# Side-chain replacements in a minibinder against a DUF1579 protein

The target is a DUF1579 domain-containing protein from Actinomycetota, possibly one domain of a longer chain.

Target sequence: MTERDSALEPFKVLIGNWATEATHPLFDAVVPGSIMFEWLEGGHFLVQRSHNDHESFPDAICVIGAPEADDGLIMEYFDSRGVRRTYGIALEDGVLRMWRDDPEFAQRYSATIGHDGFQGRWQLARTPGDWQDDLRVTYRRRD

Starting binder, 63 residues in three helices: MSEKISFEEFKEELEYYVKIWFKSKNSEELKEFLKEFIKDYKEQSDDKKEVEDYVIKVLFKYR

Modelled complex:
């Protein structure tokens, strides 16, 4: 078992299907959706698939795992807009964090994970250090 | 009843303000302005869903 694989072990709590509800400060709608987490065959990568019930809200696939030459976990993100992003990701002490440190468009996410439900908060910064509220996503386990 | 701005004018202004909001150091004030701008236009709109859908579209154009 590699050190890289042990960093993924905490993510097993996410495995399965989740109903989601997304909100944002700029709109009143609650956008329903879904997220599924599963191990890629072999157990070295976690796959996330998400769908959102709005035509302008991206659907996405992510692959989470250790990069070849790095000591941390990476999430490779691809969505229905054609956007590709790379995030750092960690699940430590029950807190899931994601981040992308682009100086012209940084993002960060945090959530305290519960087995049957949790809420995550996205923030973004287009000027270094000026974090603004972005999406909030509530997750409920479907089974 | 006073005339509201057209939906085309709303779309142009919304896109402009969202772009500024994402780049602003005083983002909380601009966020509150944007929320009020959207709310006021929606209250006068005959098609509130169309307005909401366009807000979501612009958000994901720049997010």
């Amino acid at each position: 078992m590699t050190e890289r694989d042990s960093a993924l072990e905490p993510f097993k709590v996410l495995i399965g299907n989740w109903a989601t509800e997304a909100t944002h400060p700029l709109f009143d709608a609650v956008v329903p959706g879904s997220i599924m987490f599963e191990w890629l065959e072999g157990g070295h990568f976690l796959v996330q698939r998400s769908h959102n019930d709005h035509e302008s809200f991206p659907d996405a696939i992510c692959v989470i795992g250790a990069p070849e030459a790095d000591d941390g976990l990476i999430m490779e993100y691809f969505d229905s807009r054609g956007v590709r992003r790379t995030y750092g990701i960690a699940l430590e002490d029950g807190v899931l964090r994601m981040w992308r440190d682009d100086p012209e468009f940084a993002q960060r996410y945090s959530a305290t994970i519960g087995h049957d439900g949790f809420q995550g908060r996205w923030q973004l910064a287009r000027t270094p250090g000026d974090w603004q509220d972005d999406l909030r996503v509530t997750y409920r386990r479907r089974d | 009843m006073s005339e509201k701005i057209s939906f085309e004018e709303f779309k142009e202004e919304l896109e402009y303000y969202v772009k500024i909001w994402f780049k602003s150091k005083n983002s909380e004030e601009l966020k509150e302005f944007l929320k009020e701008f959207i709310k006021d236009y929606k209250e006068q709109s005959d098609d509130k869903k169309e307005v909401e859908d366009y807000v979501i579209k612009v958000l994901f154009k720049y997010r």

The target site includes a largely hydrophobic loop at H24–A29, a loop at H54–P58, the basic R81 and R85, and strands and a loop spanning W122–L135. All structures and binding changes here are computational predictions, unconfirmed by measurement. Each trial modifies the current lead, initially the starting binder, and replacements carry forward only where stated.

## Trial 1

E52D, F60M and R63L alter residues that meet target F27/D28, F57/P58 and D134, respectively. With all three present, the predicted hold on the target stays about the same. Binder D52 hydrogen-bonds to the backbone of target D28 and A29. L63 loses the salt bridge to target D134, perhaps offset by relief of repulsion from R81 and R85.

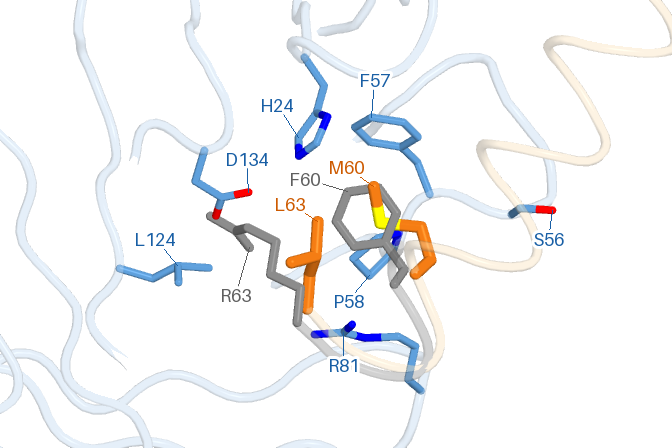
R63L and F60M, with old side chains gray, new ones orange, and target residues including F57, R81 and D134 blue. In every panel, a dashed line is a polar contact in that particular model; the text counts only contacts that most of the models share.

## Trial 2

K31R changes a residue grazing target P25 and D133, while L34I and L59K change leucines against target L26 and H24/F27. Adding them should weaken binding. R31 and K59 form salt bridges to target D133 and D134, which may not repay placing a charge in a hydrophobic contact.

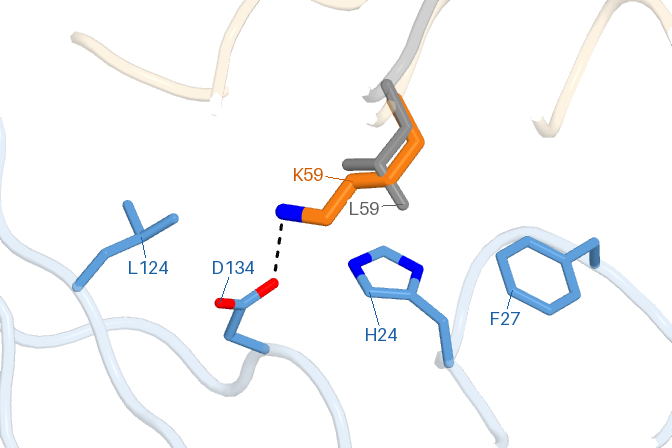
L59K with target H24, F27 and D134.

## Trial 3

W21Q, F60D and R63Y replace residues contacting target H24/L26, F57/P58 and D134. Their predicted effect is to reduce binding sharply. The binder cannot be placed reliably, so contacts offer no explanation, although making two aromatic positions polar is plausibly costly.

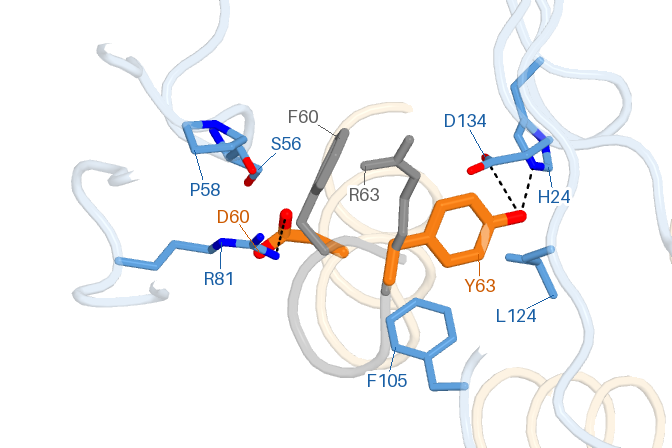
R63Y and F60D with target P58, R81 and D134.

## Trial 4

F22Y, E52M and I56S change residues against target L124/R126, F27/D28 and F27/H54. The set is modelled as strongly unfavorable. Y22 keeps its partners, so likelier causes are the lost hydrogen bond to the target D28 backbone and reduced hydrophobic bulk at binder position 56.

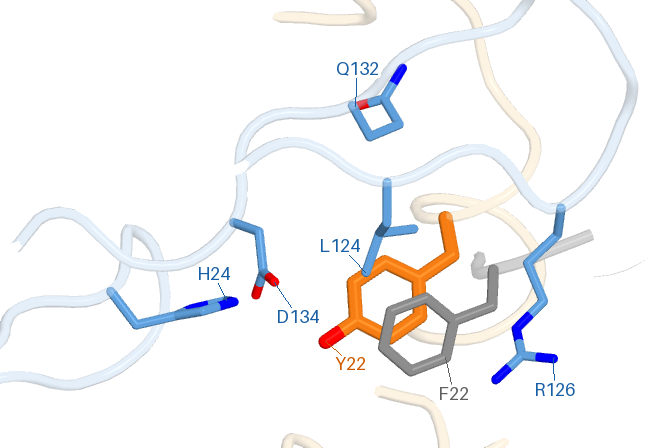
F22Y with target L124 and R126.

## Trial 5

D53L, L59Y and F60Y alter contacts with target H54, H24/F27 and F57/P58/L135. With these present, the binder's hold is expected to loosen. Y59 gains a hydrogen bond to target D134, but L53 loses the one to H54 and Y60 leaves L135, which may outweigh the gain.

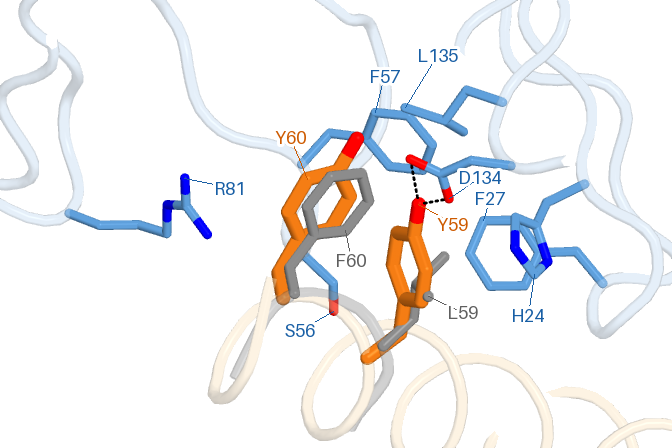
F60Y and L59Y with target F27, F57 and D134.

## Trial 6

K42R, D53L and Y62A affect a salt bridge to target D28 and hydrogen bonds to H54 and R126. Adding them should make binding much weaker. The links to target D28 and R126 survive, but the H54 bond disappears again and binder R63 loses its backbone bond to target R85. Both losses may contribute.

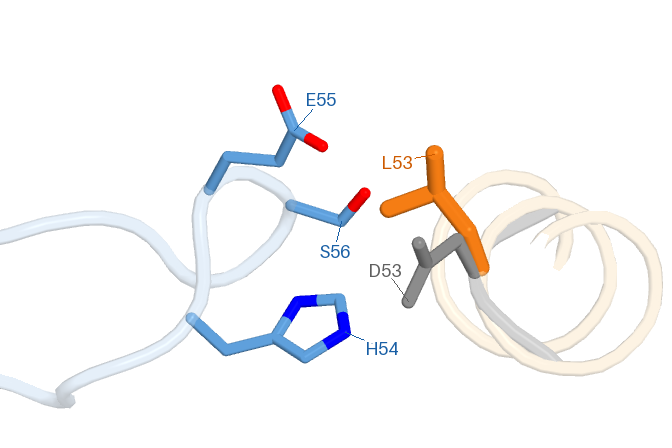
D53L with target H54, E55 and S56.

## Trial 7

F22Y, V55L and L59Y enlarge residues touching target L124/R126, L26 and H24/F27. They leave predicted binding essentially as it was. L55 reaches target F27, and Y59 adds L135 and a hydrogen bond to D134, gains possibly balanced by packing lost elsewhere.

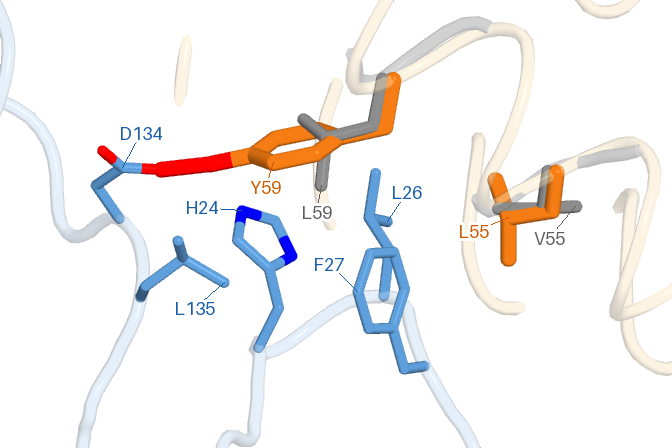
L59Y and V55L with target L26, F27 and D134.

## Trial 8

F7W changes a residue without lasting target contact, K23Y one whose backbone bonds to target T127, and K31L one grazing P25 and D133. The combination is computed to be favorable and becomes the current lead. Y23 rests against target R126, and L31 against P25 and L26. This added packing probably helps, though no replacement is tested alone.

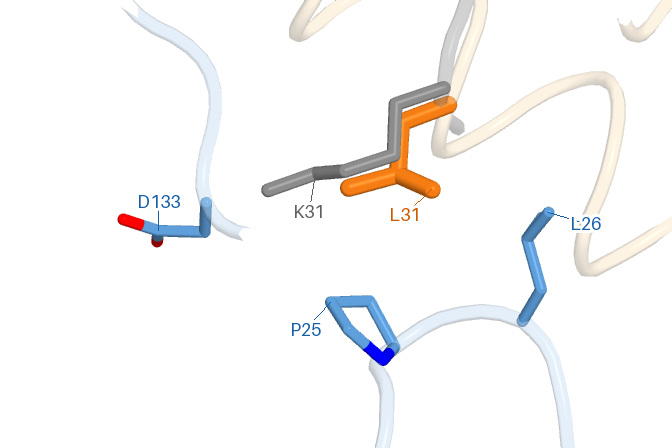
K31L with target P25, L26 and D133.

## Trial 9

I38E alters a marginal contact with target L26, Y62I a residue backbone-bonded to R126, and R63G the partner of D134. With these present, the modelled hold loosens. I62 retains its bond, but G63 makes only faint contact, suggesting that a flexible terminus without the salt bridge anchors poorly.

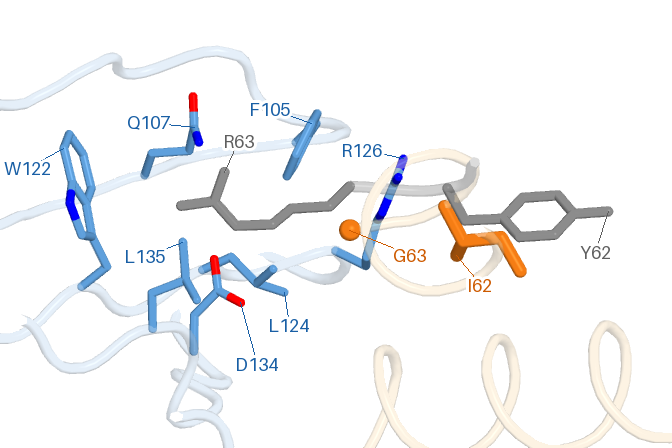
R63G and Y62I with target R126, D134 and L135.

## Trial 10

K25R, E52F and L59N replace residues touching target D130, F27–A29 and H24/F27. Adding them should weaken binding greatly. The binder shifts, R25 and F52 have no stable partners, and N59 only skims the target. Lost hydrogen bonds and packing along the target's H24–A29 loop are likely causes.

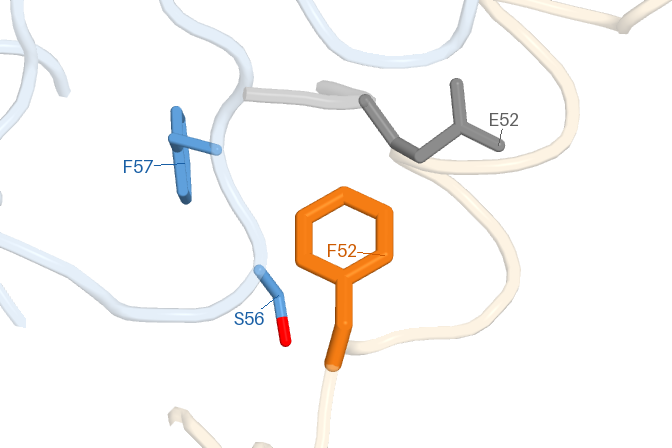
E52F with target S56 and F57, the old binder superimposed on the new pose.

## Trial 11

L34E, E52R and D53N change residues contacting target L26, F27–A29 and H54. Their computed effect is a large reduction in binding. No dependable placement emerges, so a penalty for charge beside target L26 remains conjecture.

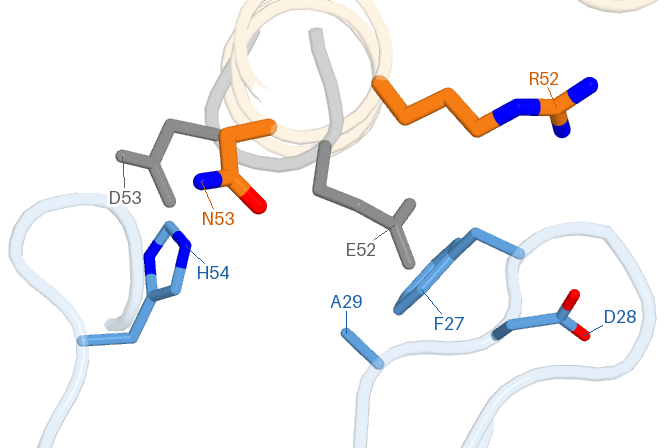
E52R and D53N with target F27, D28 and H54.

## Trial 12

S27T alters a contact with target Q132, while K42N and R63W replace the salt-bridge partners of D28 and D134. The prediction is strongly unfavorable. T27 makes little contact, N42 disengages and W63 hydrogen-bonds to target D134. Losing both charge pairs probably matters.

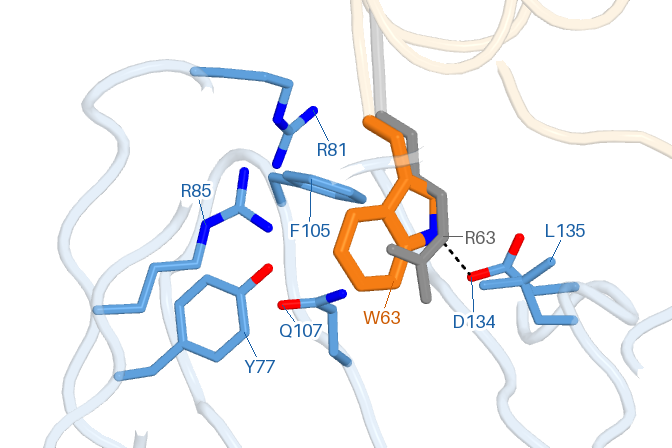
R63W with target R81, R85 and D134.

## Trial 13

W21Y, L34Y and L59E replace residues covering target H24, L26 and F27. With all three present, the hold is predicted to loosen greatly. Y21 touches only target Q132, Y34 scarcely reaches L26, and E59 hydrogen-bonds to H24 but leaves F27. Poorer hydrophobic coverage is the likely cost.

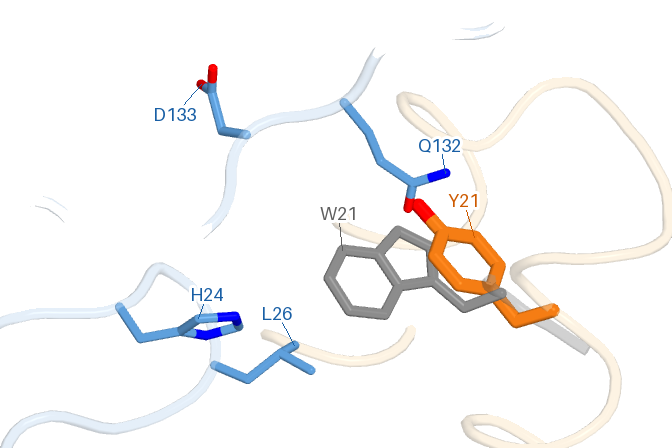
W21Y with target H24, L26 and Q132.

## Trial 14

E52D, V55I and F60M change residues against target F27–A29, L26 and F57/P58/L135. Adding them should tighten binding, and this design becomes the current lead. D52 retains the hydrogen bonds to the target backbone, I55 adds target F27, and M60 adds S56. E52D and F60M gave no net gain in trial 1, so the benefit may depend on I55, the retained R63 or the replacements from trial 8.

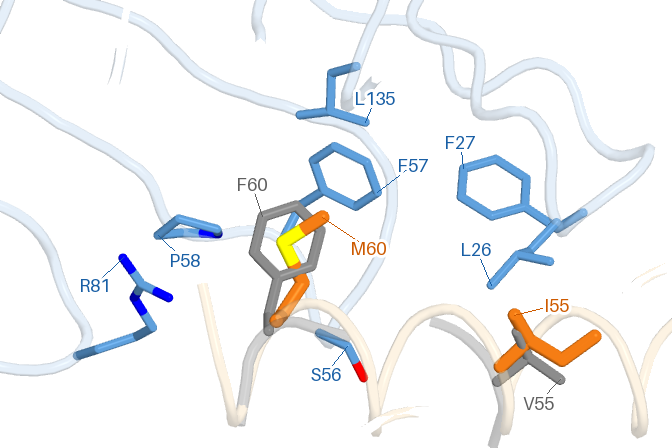
F60M and V55I with target L26, F27, S56 and F57.

## Trial 15

W21Q, K25H and R63F alter contacts with target H24/L26/Q132, D130 and D134/L135. Their expected effect is to reduce binding. Q21 and H25 merely brush the surface, and F63 meets target L124 but cannot form the D134 salt bridge. Lost packing and charge pairing may both count.

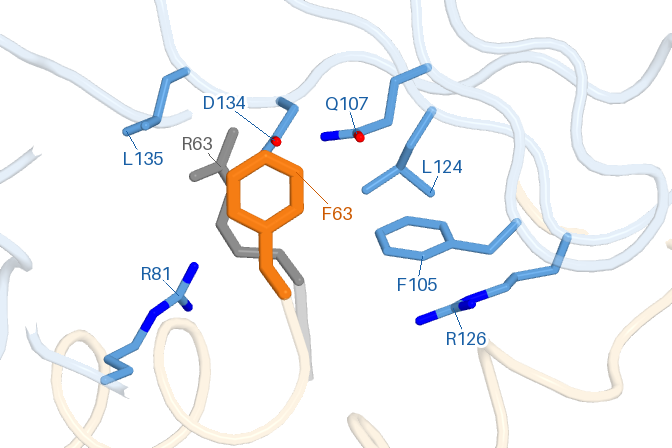
R63F with target L124, D134 and L135.

## Trial 16

D53E, K57Y and R63W change residues that bond to target H54, graze S56 and pair with D134. The set is modelled as unfavorable. E53 keeps its bond and Y57 remains marginal. W63 reaches target W122 and hydrogen-bonds to D134, perhaps an inadequate substitute for the salt bridge.

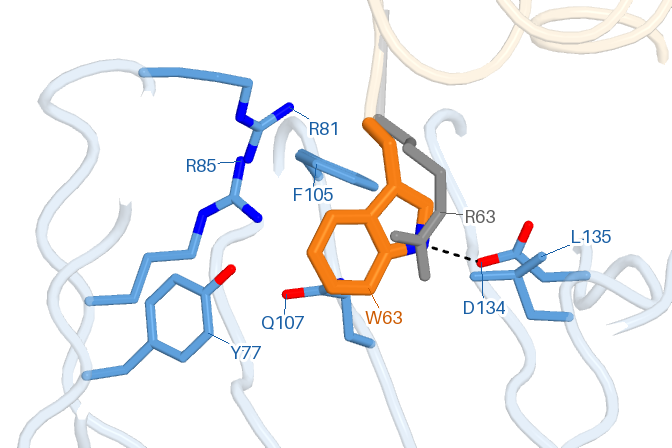
R63W with target R85, D134 and L135.

## Trial 17

S27A, L31S and K57M replace residues touching target Q132, P25/L26 and, faintly, S56. With these present, the computed hold loosens. All three new residues make scant contact, and binder W21 leaves target H24 and L26, suggesting that the replaced residues support neighboring packing.

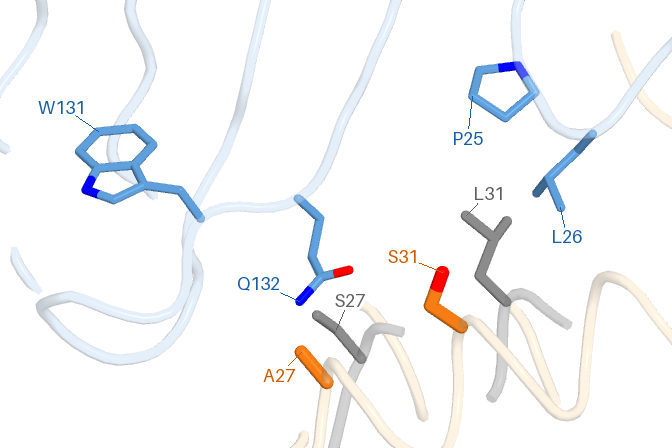
S27A and L31S with target P25, L26 and Q132.

## Trial 18

K25Y, I38M and I56V alter contacts with target D130, L26 and F27/H54/F57. Adding them should make binding much weaker. M38 and V56 keep their partners, but Y25 disengages and binder F22 and Y23 lose backbone bonds to target Q132 and T127. The end of the first helix may be less well seated.

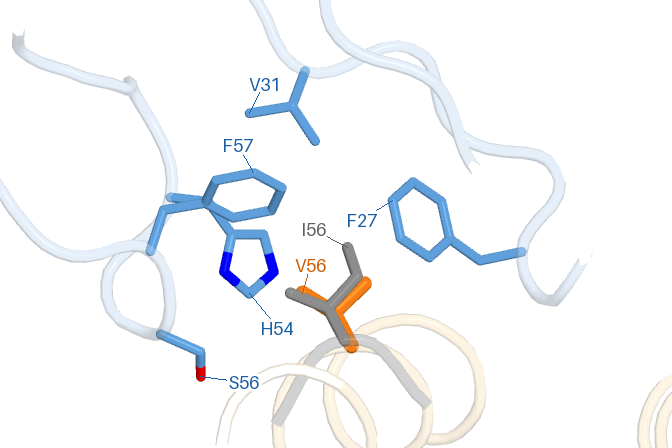
I56V with target F27, H54 and F57.

## Trial 19

W21M, F22Y and L31F change residues against target H24/L26/Q132, R126 and P25/L26. They leave modelled binding about where it was. M21 keeps only its backbone bond to target Q132, while F31 retains P25/L26 and Y22 adds L124. New hydrogen bonds from binder Y23 and S27 may also compensate.

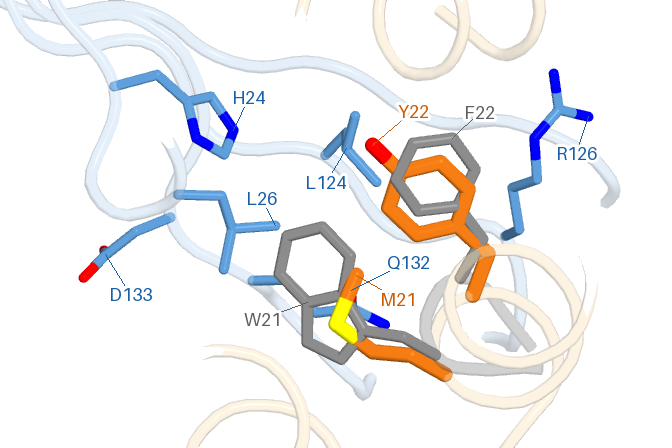
W21M and F22Y with target L124, R126 and Q132.

## The best design and what the target favors

The best design comes from trial 14 and carries F7W, K23Y, K31L, E52D, V55I and F60M. It is predicted to bind far better than the start, with a confidently modelled interface.

Final sequence: MSEKISWEEFKEELEYYVKIWFYSKNSEELLEFLKEFIKDYKEQSDDKKEVDDYIIKVLMKYR

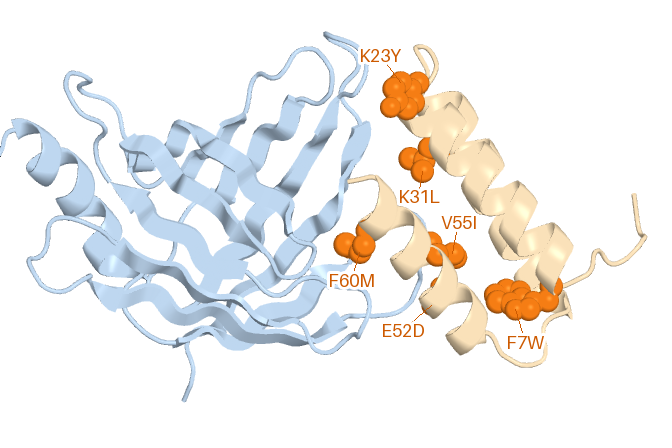
The final complex, with the target pale blue, the binder pale orange and side chains differing from the start as orange spheres.

Because replacements come in groups, preferences at single positions are inferences. The predictions favor hydrophobic coverage of target H24–F27 by binder W21, L31, L34, I38, I55, I56 and L59, extended by M60 toward target F57 and P58. Aromatic residues at binder positions 22 and 23 suit target R126. Methionine at 21, phenylalanine at 31 and tyrosine at 59 appear tolerable in some combinations.

Around this core, the predictions favor polar anchors: binder D52 against the target D28/A29 backbone despite the nearby like charge, D53 bonded to target H54, K25 beside target D130, and K42 and R63 paired with target D28 and D134. They disfavor charged or small polar side chains in the hydrophobic core, nonpolar residues at binder positions 52 and 53, and most combinations that remove the terminal arginine.